The chemical problem at this site is how to cover a helical surface where greasy side chains sit right beside charged ones. Leucines and aromatic rings offer something to bury, but the neighbouring acids and bases are costly to strip of water. The target is a DED domain-containing protein from Bdelloidea, possibly just one domain of it, and the binder is a 63-residue minibinder. All structures and effects described here are model predictions, and none has been checked by experiment.

Target sequence: MTRSDFKLRTLLLEIDRHLTNVDRQRLCFLIGCEDVPRRLLDIIAKDGSAPMTDIWEALFDRRKITINNVNYLIERLGKIERLDLAELLKNYCPLPFSLSATPSTETRSQTTQRTTMSELFNYHDP

Starting binder: SSEEQKYLEKLYAEVVRIQVKLYKQYYQLKKKGKLTKKKRKYYKRLFKYYKKMRKILDKLLDQ

Modelled complex:
């Protein structure tokens, strides 16, 4: 259980709280049995009030969503017209800038890095 | 400490709940054509504020 896992799971629980029964059924229709076992989809189809947690776990197991990539859900939430929930996931960006993706310490311009931090630090209302 | 960690997790969840509420209100106004320029700026300020709070909580939770 990692902190990144907790943060994503918190978002998924909140999304579930705000899905209507029809939203869940529509979402499961878009997910389909090739991505999630049919028996789990059938539970939601039969009872749209059932929790989505088993569906989320199946998506993790099938690597359709990961702690580094939730675009699969963002796209599908958009297609069922829940842009509010899609926006919540868009703000979850575990690797927003991978320009320094090399694992070793590459020499970077310290001046450029410091200027960026100064902009964040100067974030106050005089 | 373990108590501080639980408190931070609770705060994180509360910030997420607030974000969902604000996004829902924003998109409902947009769908109804009631999202004025003034309201758009207001919601964008709130989105920025709660994004920053989440980033701070992310750092504290990773400590």
């Amino acid at each position: 259980m990692t902190r990144s896992d907790f943060k994503l799971r918190t978002l998924l629980l909140e999304i579930d709280r705000h899905l209507t029964n029809v939203d869940r059924q529509r979402l499961c229709f878009l997910i389909g049995c090739e991505d999630v076992p049919r028996r789990l989809l059938d539970i939601i189809a039969k009872d749209g009030s059932a929790p989505m947690t088993d569906i989320w776990e199946a998506l993790f197991d099938r690597r359709k969503i990961t702690i580094n990539n939730v675009n699969y859900l963002i796209e599908r939430l958009g297609k069922i017209e829940r842009l509010d929930l899609a926006e919540l996931l868009k703000n979850y960006c575990p690797l927003p800038f991978s320009l320094s993706a090399t694992p070793s310490t590459e020499t970077r311009s310290q001046t450029t890095q410091r200027t960026t931090m100064s902009e964040l630090f100067n974030y106050h209302d005089p | 400490s373990s108590e501080e960690q639980k408190y931070l997790e609770k705060l994180y969840a509360e910030v997420v709940r607030i974000q969902v509420k604000l996004y829902k209100q924003y998109y409902q106004l947009k769908k109804k054509g009631k999202l004025t320029k003034k309201k758009r700026k207001y919601y964008k300020r709130l989105f920025k504020y709660y994004k920053k709070m989440r980033k701070i909580l992310d750092k504290l939770l990773d400590q």

The binder's first helix lays Tyr12 against target Phe6, Lys7 and Thr10, brings Val16 and Val20 onto target Leu88, and reaches the acidic Asp84 and Glu87 of the target with Tyr23 and Tyr27. Its second helix pairs Asp58 and Asp62 with target Lys7. Every mutation is in the binder, and each mutant is made from, and compared with, the best design so far, the parent sequence.

The first mutant combines glutamate 9 to alanine, tyrosine 23 to aspartate and aspartate 58 to glutamine, and the predicted verdict is strongly detrimental. It has no reliable pose, so we can only reason from the parent. A carboxylate at 23 would face target Asp84 and Glu87, which looks unfavourable, but the mutant also gives up a salt bridge from 58 to target Lys7.

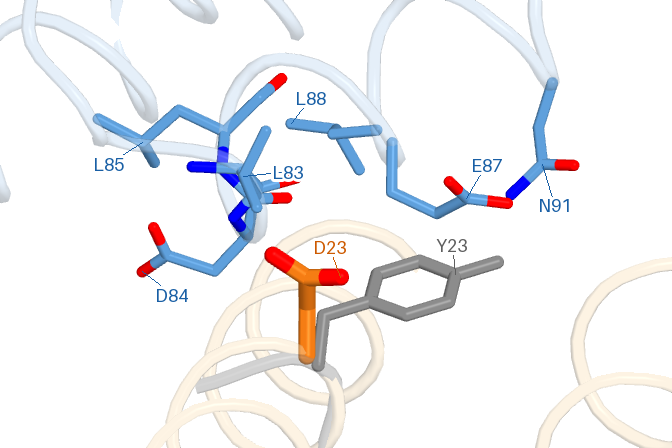
Tyrosine 23 to aspartate, overlaid on the parent pose near target Asp84, Glu87 and Leu88, with the old side chain gray, the new one orange and target residues blue. In every panel, a dashed line is a polar contact in that particular model; the discussion ignores those that don't recur across predictions.

Assuming the binder acquires glutamine 19 to methionine, valine 20 to glutamine and lysine 51 to tyrosine, the complex is expected to be much less stable. The model cannot place it with confidence. Val20 sits against target Glu14, His18 and Leu88, where a longer, polar side chain may fit poorly, and Lys51 had supplied a hydrogen bond to target Asn91.

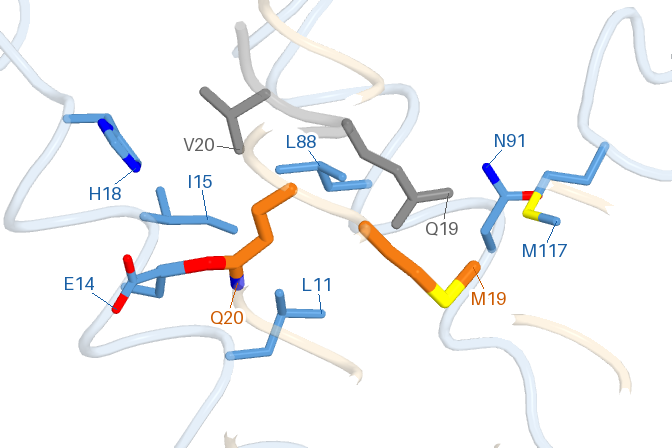
Valine 20 to glutamine and glutamine 19 to methionine, with target Glu14, His18 and Leu88.

Next come arginine 17 to glycine, tyrosine 27 to phenylalanine and lysine 51 to arginine. Predicted binding declines, and the pose is uncertain. Removing the binder's Arg17 should relieve repulsion from the target's own Arg17, but glycine tends to weaken a helix, and phenylalanine lacks the hydroxyl that bonded to target Glu87.

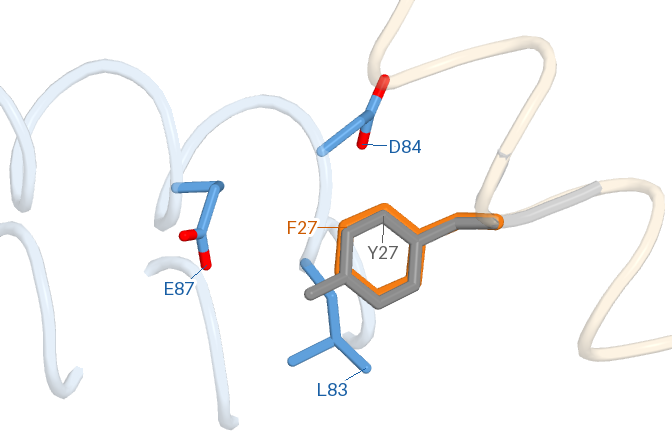
Tyrosine 27 to phenylalanine on the parent pose, beside target Leu83, Asp84 and Glu87.

Glutamate 9 to proline, tyrosine 27 to valine and leucine 61 to isoleucine are together computed to be very damaging. Without a dependable pose, I can only suspect that proline disrupts the first helix near target Phe6, or that valine covers too little of target Leu83 and Asp84.

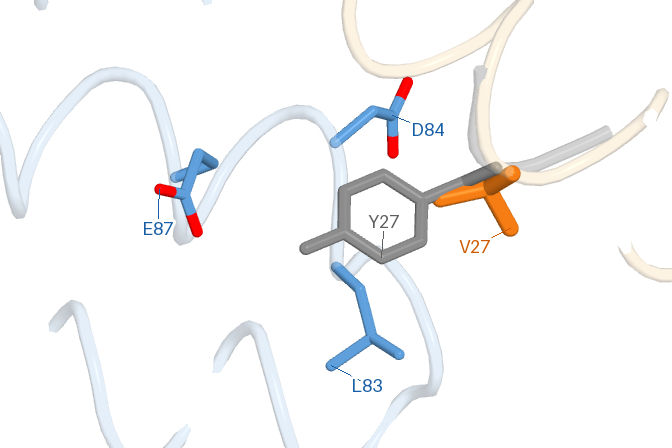
Tyrosine 27 to valine on the parent pose, near target Leu83, Asp84 and Glu87.

With lysine 24 to arginine, lysine 52 to valine and aspartate 62 to tryptophan, the modelled complex is less stable. No clear arrangement emerges. Arginine would keep a positive charge near target Arg82, while tryptophan cannot replace the salt bridge to target Lys7.

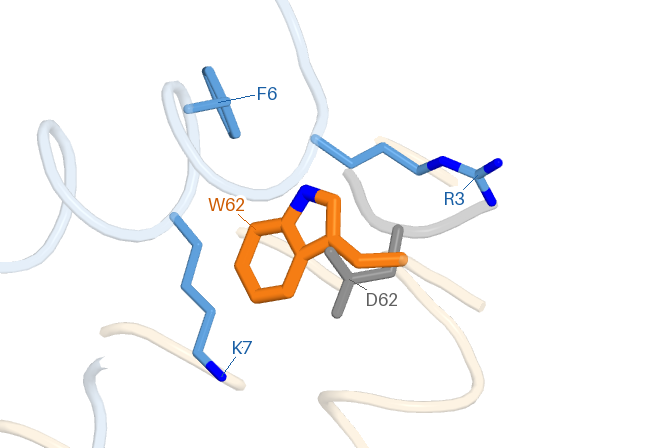
Aspartate 62 to tryptophan, with target Arg3, Phe6 and Lys7.

Changing glutamine 5 to serine, glutamate 9 to asparagine and tyrosine 27 to phenylalanine brings a steep decline in predicted binding. The docking is again unresolved. The bond to target Glu87 is forfeited once more, but serine and asparagine are also poorer helix formers than the residues they replace, so the cause stays open.

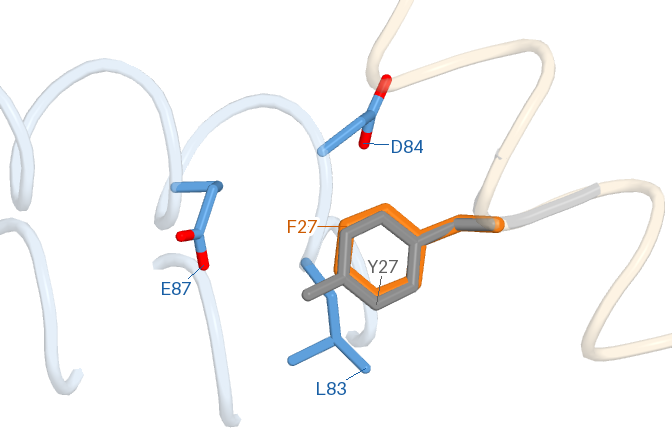
Tyrosine 27 to phenylalanine, overlaid on the parent beside target Leu83, Asp84 and Glu87.

For glutamate 9 to alanine, valine 20 to alanine and tyrosine 27 to glutamate, the computed verdict is strongly detrimental. There is no trustworthy pose to inspect. Alanine at 20 would leave a gap over target Leu88, and glutamate at 27 would bring another acid to target Asp84 and Glu87.

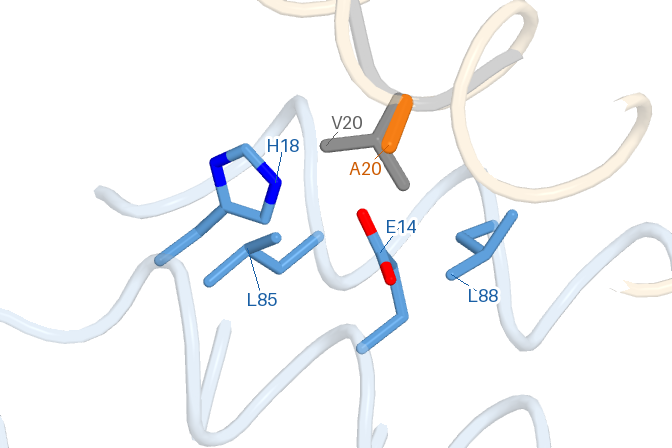
Valine 20 to alanine on the parent pose, with target Glu14, His18 and Leu88.

Give the binder lysine 24 to valine, tyrosine 49 to lysine and aspartate 58 to histidine, and the complex is predicted to be far more stable. Lys24 lay against target Asp84 but close to the like charge of target Arg82; in the shifted pose, Val24 packs against target His18. His58 trades the salt bridge to target Lys7 for a hydrogen bond, Lys49 only grazes the target, and binder Leu61 settles onto target Phe6. Relief of repulsion at 24 is an attractive explanation, though nothing isolates it. This mutant becomes the parent sequence.

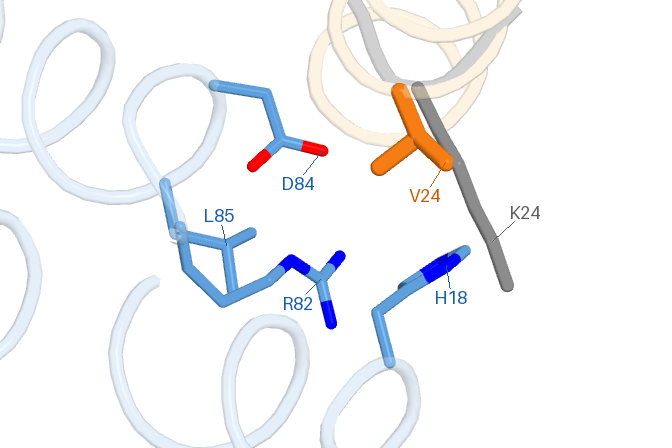
Lysine 24 to valine, the old binder overlaid on the new pose, with target His18, Arg82 and Asp84.

The next mutant carries tyrosine 12 to leucine, lysine 51 to leucine and arginine 54 to alanine. Predicted binding falls sharply. Leu12 still meets target Phe6 and Lys7, but the tyrosine's packing and hydrogen bond with target Tyr92 are gone, as is Arg54's contact with that ring. Salt bridges from binder 51 to target Glu106 and from binder Asp62 to target Lys7 also disappear, so the damage is probably shared.

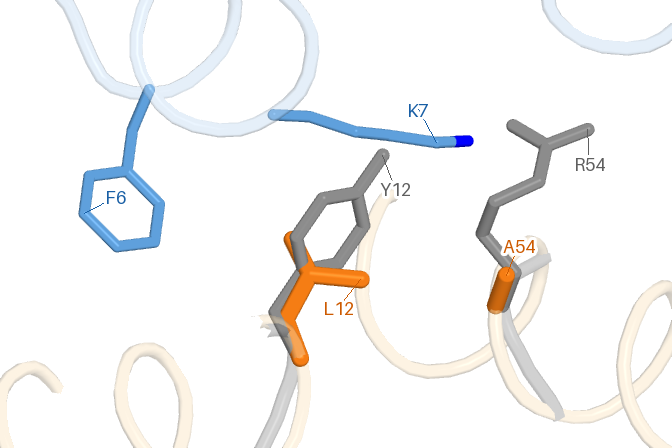
Tyrosine 12 to leucine and arginine 54 to alanine in the new pose, with target Phe6 and Lys7.

Tyrosine 12 to glutamate, tyrosine 23 to histidine and phenylalanine 47 to leucine are modelled as highly detrimental. The binder finds no convincing position. Glutamate is a poor substitute for a ring nestled between target Phe6 and Tyr92, and histidine offers target Leu88 a more polar neighbour.

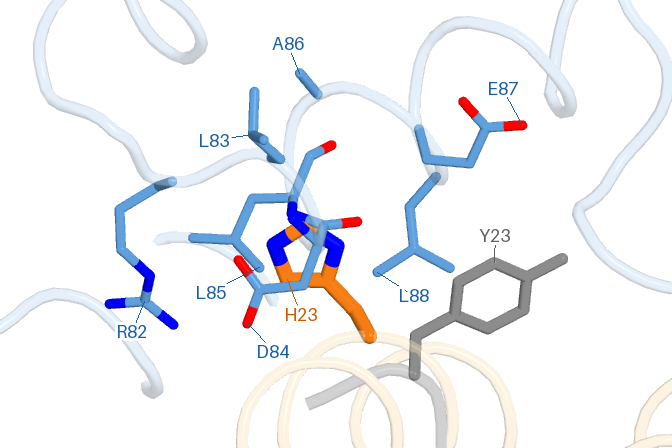
Tyrosine 23 to histidine on the parent pose, near target Asp84, Glu87 and Leu88.

If the binder takes tyrosine 12 to leucine, glutamine 19 to leucine and glutamine 25 to glutamate, the complex is expected to be less stable. It docks differently, with none of the new side chains in lasting contact. The two glutamines touched the target only lightly, so I suspect the loss of Tyr12 as an anchor.

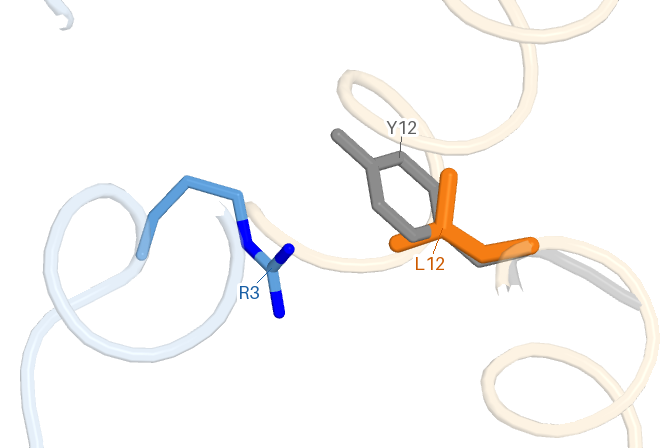
Tyrosine 12 to leucine, the old binder overlaid on the new pose, with target Arg3.

Now we change glutamine 5 to leucine, tyrosine 12 to valine and leucine 61 to threonine, and predicted binding drops a long way. The pose is indeterminate. In the parent, Gln5 hydrogen-bonds to target Arg3, and both Tyr12 and Leu61 press on target Phe6, so this mutant probably loosens that whole end of the interface.

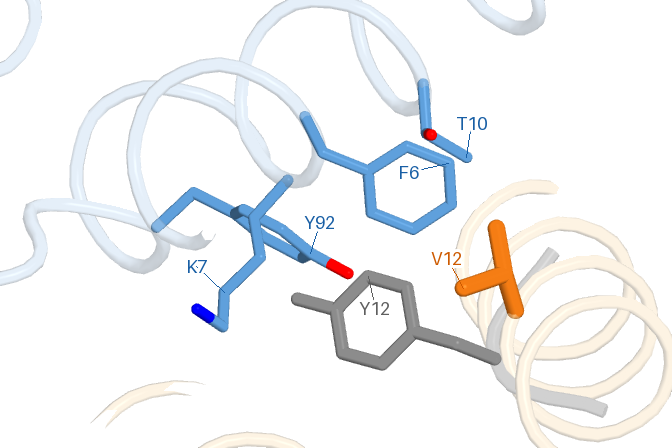
Tyrosine 12 to valine on the parent pose, with target Phe6, Lys7, Thr10 and Tyr92.

The computed verdict on alanine 13 to valine, lysine 51 to glutamine and methionine 53 to arginine is beneficial. Valine rests against target Thr10, which alanine only brushed, and as the pose adjusts binder Tyr12 reaches that threonine too, while binder Arg17 pairs with target Glu14. These gains apparently outweigh losing the salt bridge from 51 to target Glu106 and the packing of 53 on target Leu120. All three mutations pass into the parent sequence.

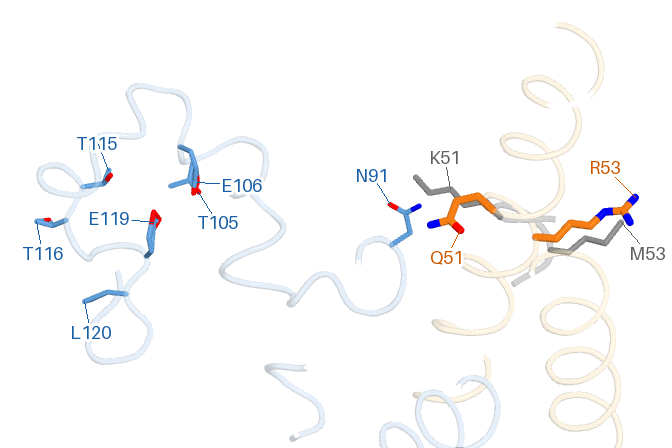
Lysine 51 to glutamine and methionine 53 to arginine, with target Asn91, Glu106 and Leu120.

With leucine 11 to methionine, tyrosine 23 to valine and lysine 59 to tyrosine, the predicted complex is more stable. Positions 11 and 59 stay off the interface. Tyr23 had lain on target Glu87 and Leu88 and bonded to target Asn91; valine fits against target Asp84 and Leu88. The binder shifts, bringing its Val16 and Gln19 to target Tyr92 and hydrogen-bonding its Tyr26 to the backbone of target Phe121. A compact, nonpolar residue at 23 may permit this seating, a combination that neither aspartate nor histidine offered. This is now the parent sequence.

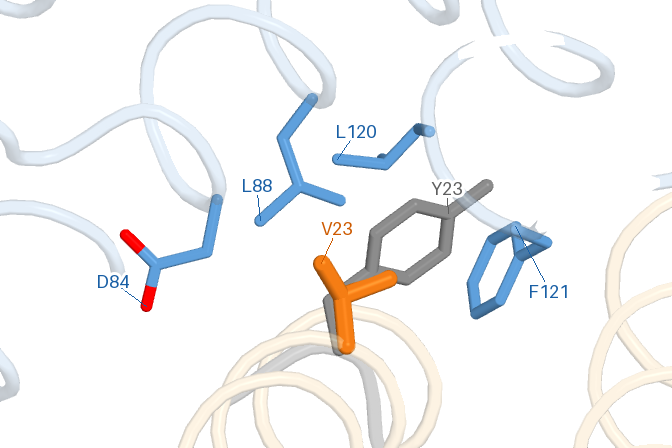
Tyrosine 23 to valine in the new pose, with target Asp84, Leu88 and Phe121.

Introducing lysine 21 to methionine, arginine 40 to tyrosine and tyrosine 43 to histidine leaves predicted binding essentially unchanged. Met21 skims target His18 as the lysine did. Tyr40 lies along target Phe121, Asn122 and Tyr123, and His43 joins it on Phe121, while binder Tyr26 moves its backbone partner to Asn122. Extra contact with this largely loop region seems to buy little, and the parent stays.

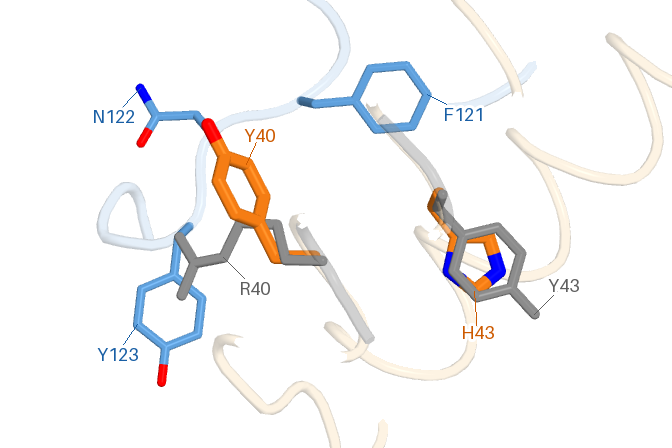
Arginine 40 to tyrosine and tyrosine 43 to histidine, with target Phe121, Asn122 and Tyr123.

Glutamine 5 to glutamate, tyrosine 12 to glutamine and tyrosine 27 to arginine are predicted to be severely detrimental. No pose is well supported. Arginine might seem a natural partner for target Asp84 and Glu87, but any such benefit apparently fails to offset removing both aromatic rings.

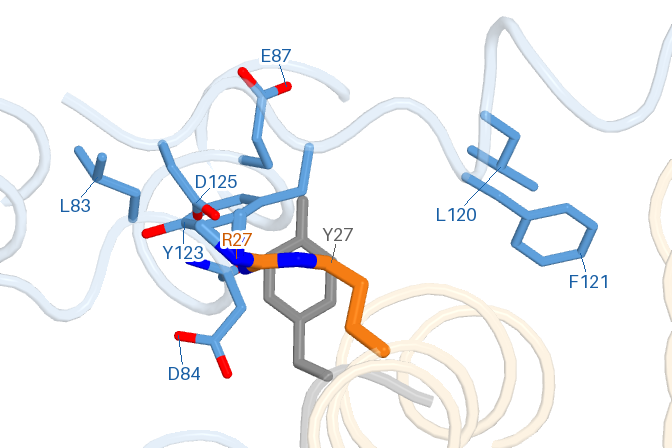
Tyrosine 27 to arginine, with target Leu83, Asp84 and Glu87.

Should the binder acquire tyrosine 26 to tryptophan, arginine 40 to lysine and glutamine 51 to asparagine, the complex is expected to be about as stable as before. Trp26 gives up target Phe121, Lys40 leaves the loop, and the shorter Asn51 loses the hydrogen bond to target Asn91. These contacts therefore look dispensable. The parent is kept.

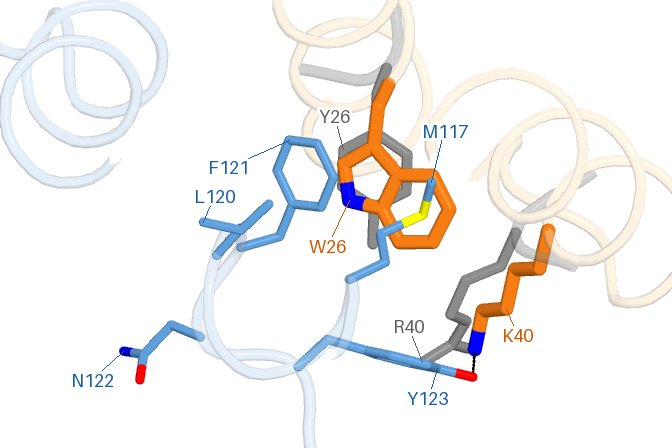
Tyrosine 26 to tryptophan and arginine 40 to lysine, with target Met117, Phe121 and Tyr123.

Another mutant has tyrosine 27 to valine, aspartate 62 to methionine and glutamine 63 to leucine. Modelled binding declines. Val27 keeps target Asp84 but no longer reaches Leu83, and Met62 cannot form the salt bridge to target Lys7. A new backbone hydrogen bond from Leu63 to target Arg3 does not appear to compensate.

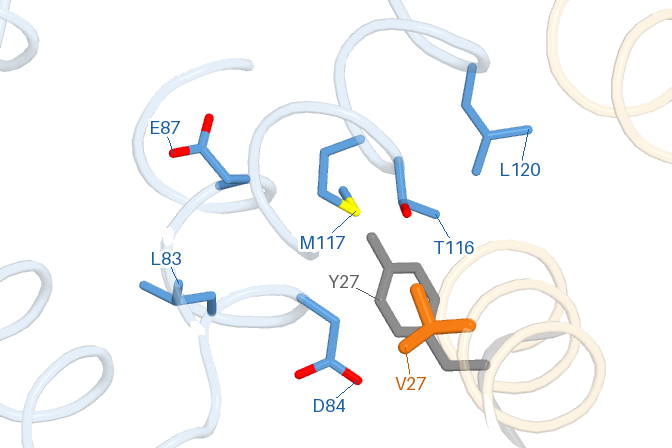
Tyrosine 27 to valine, with target Leu83, Asp84 and Glu87.

For tyrosine 27 to glycine, arginine 40 to lysine and arginine 54 to methionine, the predicted verdict is detrimental. Gly27 abandons target Leu83 and Asp84, and target Tyr92 loses its contacts with binder positions 16, 19 and 54. Lys40 appeared earlier in a neutral mutant, so 27 and 54 are the likelier causes.

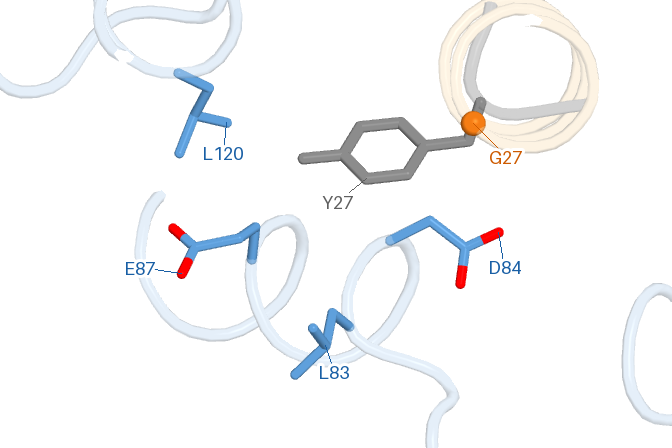
Tyrosine 27 to glycine, with target Leu83, Asp84 and Glu87.

The best design is thus the parent sequence carrying Met11, Val13, Val23, Val24, Lys49, Gln51, Arg53, His58 and Tyr59. It has a confidently modelled interface and is predicted to bind far better than the start.

Final binder: SSEEQKYLEKMYVEVVRIQVKLVVQYYQLKKKGKLTKKKRKYYKRLFKKYQKRRKILHYLLDQ

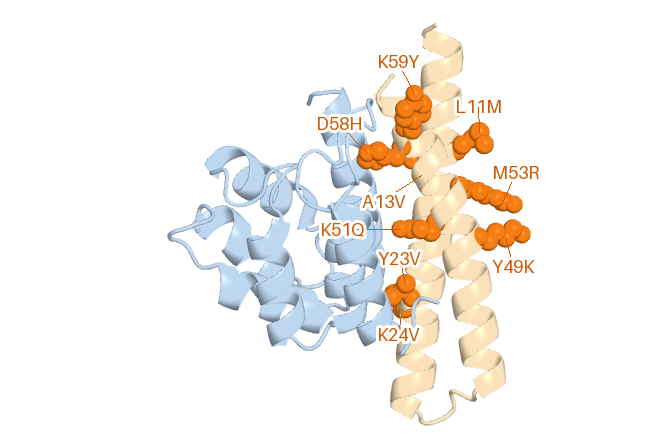
The final complex, target pale blue and binder pale orange, with side chains that differ from the start as orange spheres.

Because the mutations came in groups, what this target wants is an inference. The predictions favor a tyrosine at each end of the binder's first-helix contact surface: Tyr12 on target Phe6, Lys7 and Thr10, and Tyr27 on target Leu83 and Asp84. Every mutant replacing either fared worse. Between them they favor compact nonpolar side chains, with valines at 13, 16, 20, 23 and 24 covering target Thr10, Leu11, His18 and Leu88. On the second helix, they favor Arg54 against target Tyr92, Leu61 against target Phe6, and histidine at 58 and aspartate at 62 beside target Lys7. Binder positions 26 and 40, facing the target's Phe121 loop, seem more tolerant. The predictions argue against acids facing target Asp84 and Glu87, a positive charge near target Arg82, shrinking Val20 or making it polar, and proline or glycine within the first helix.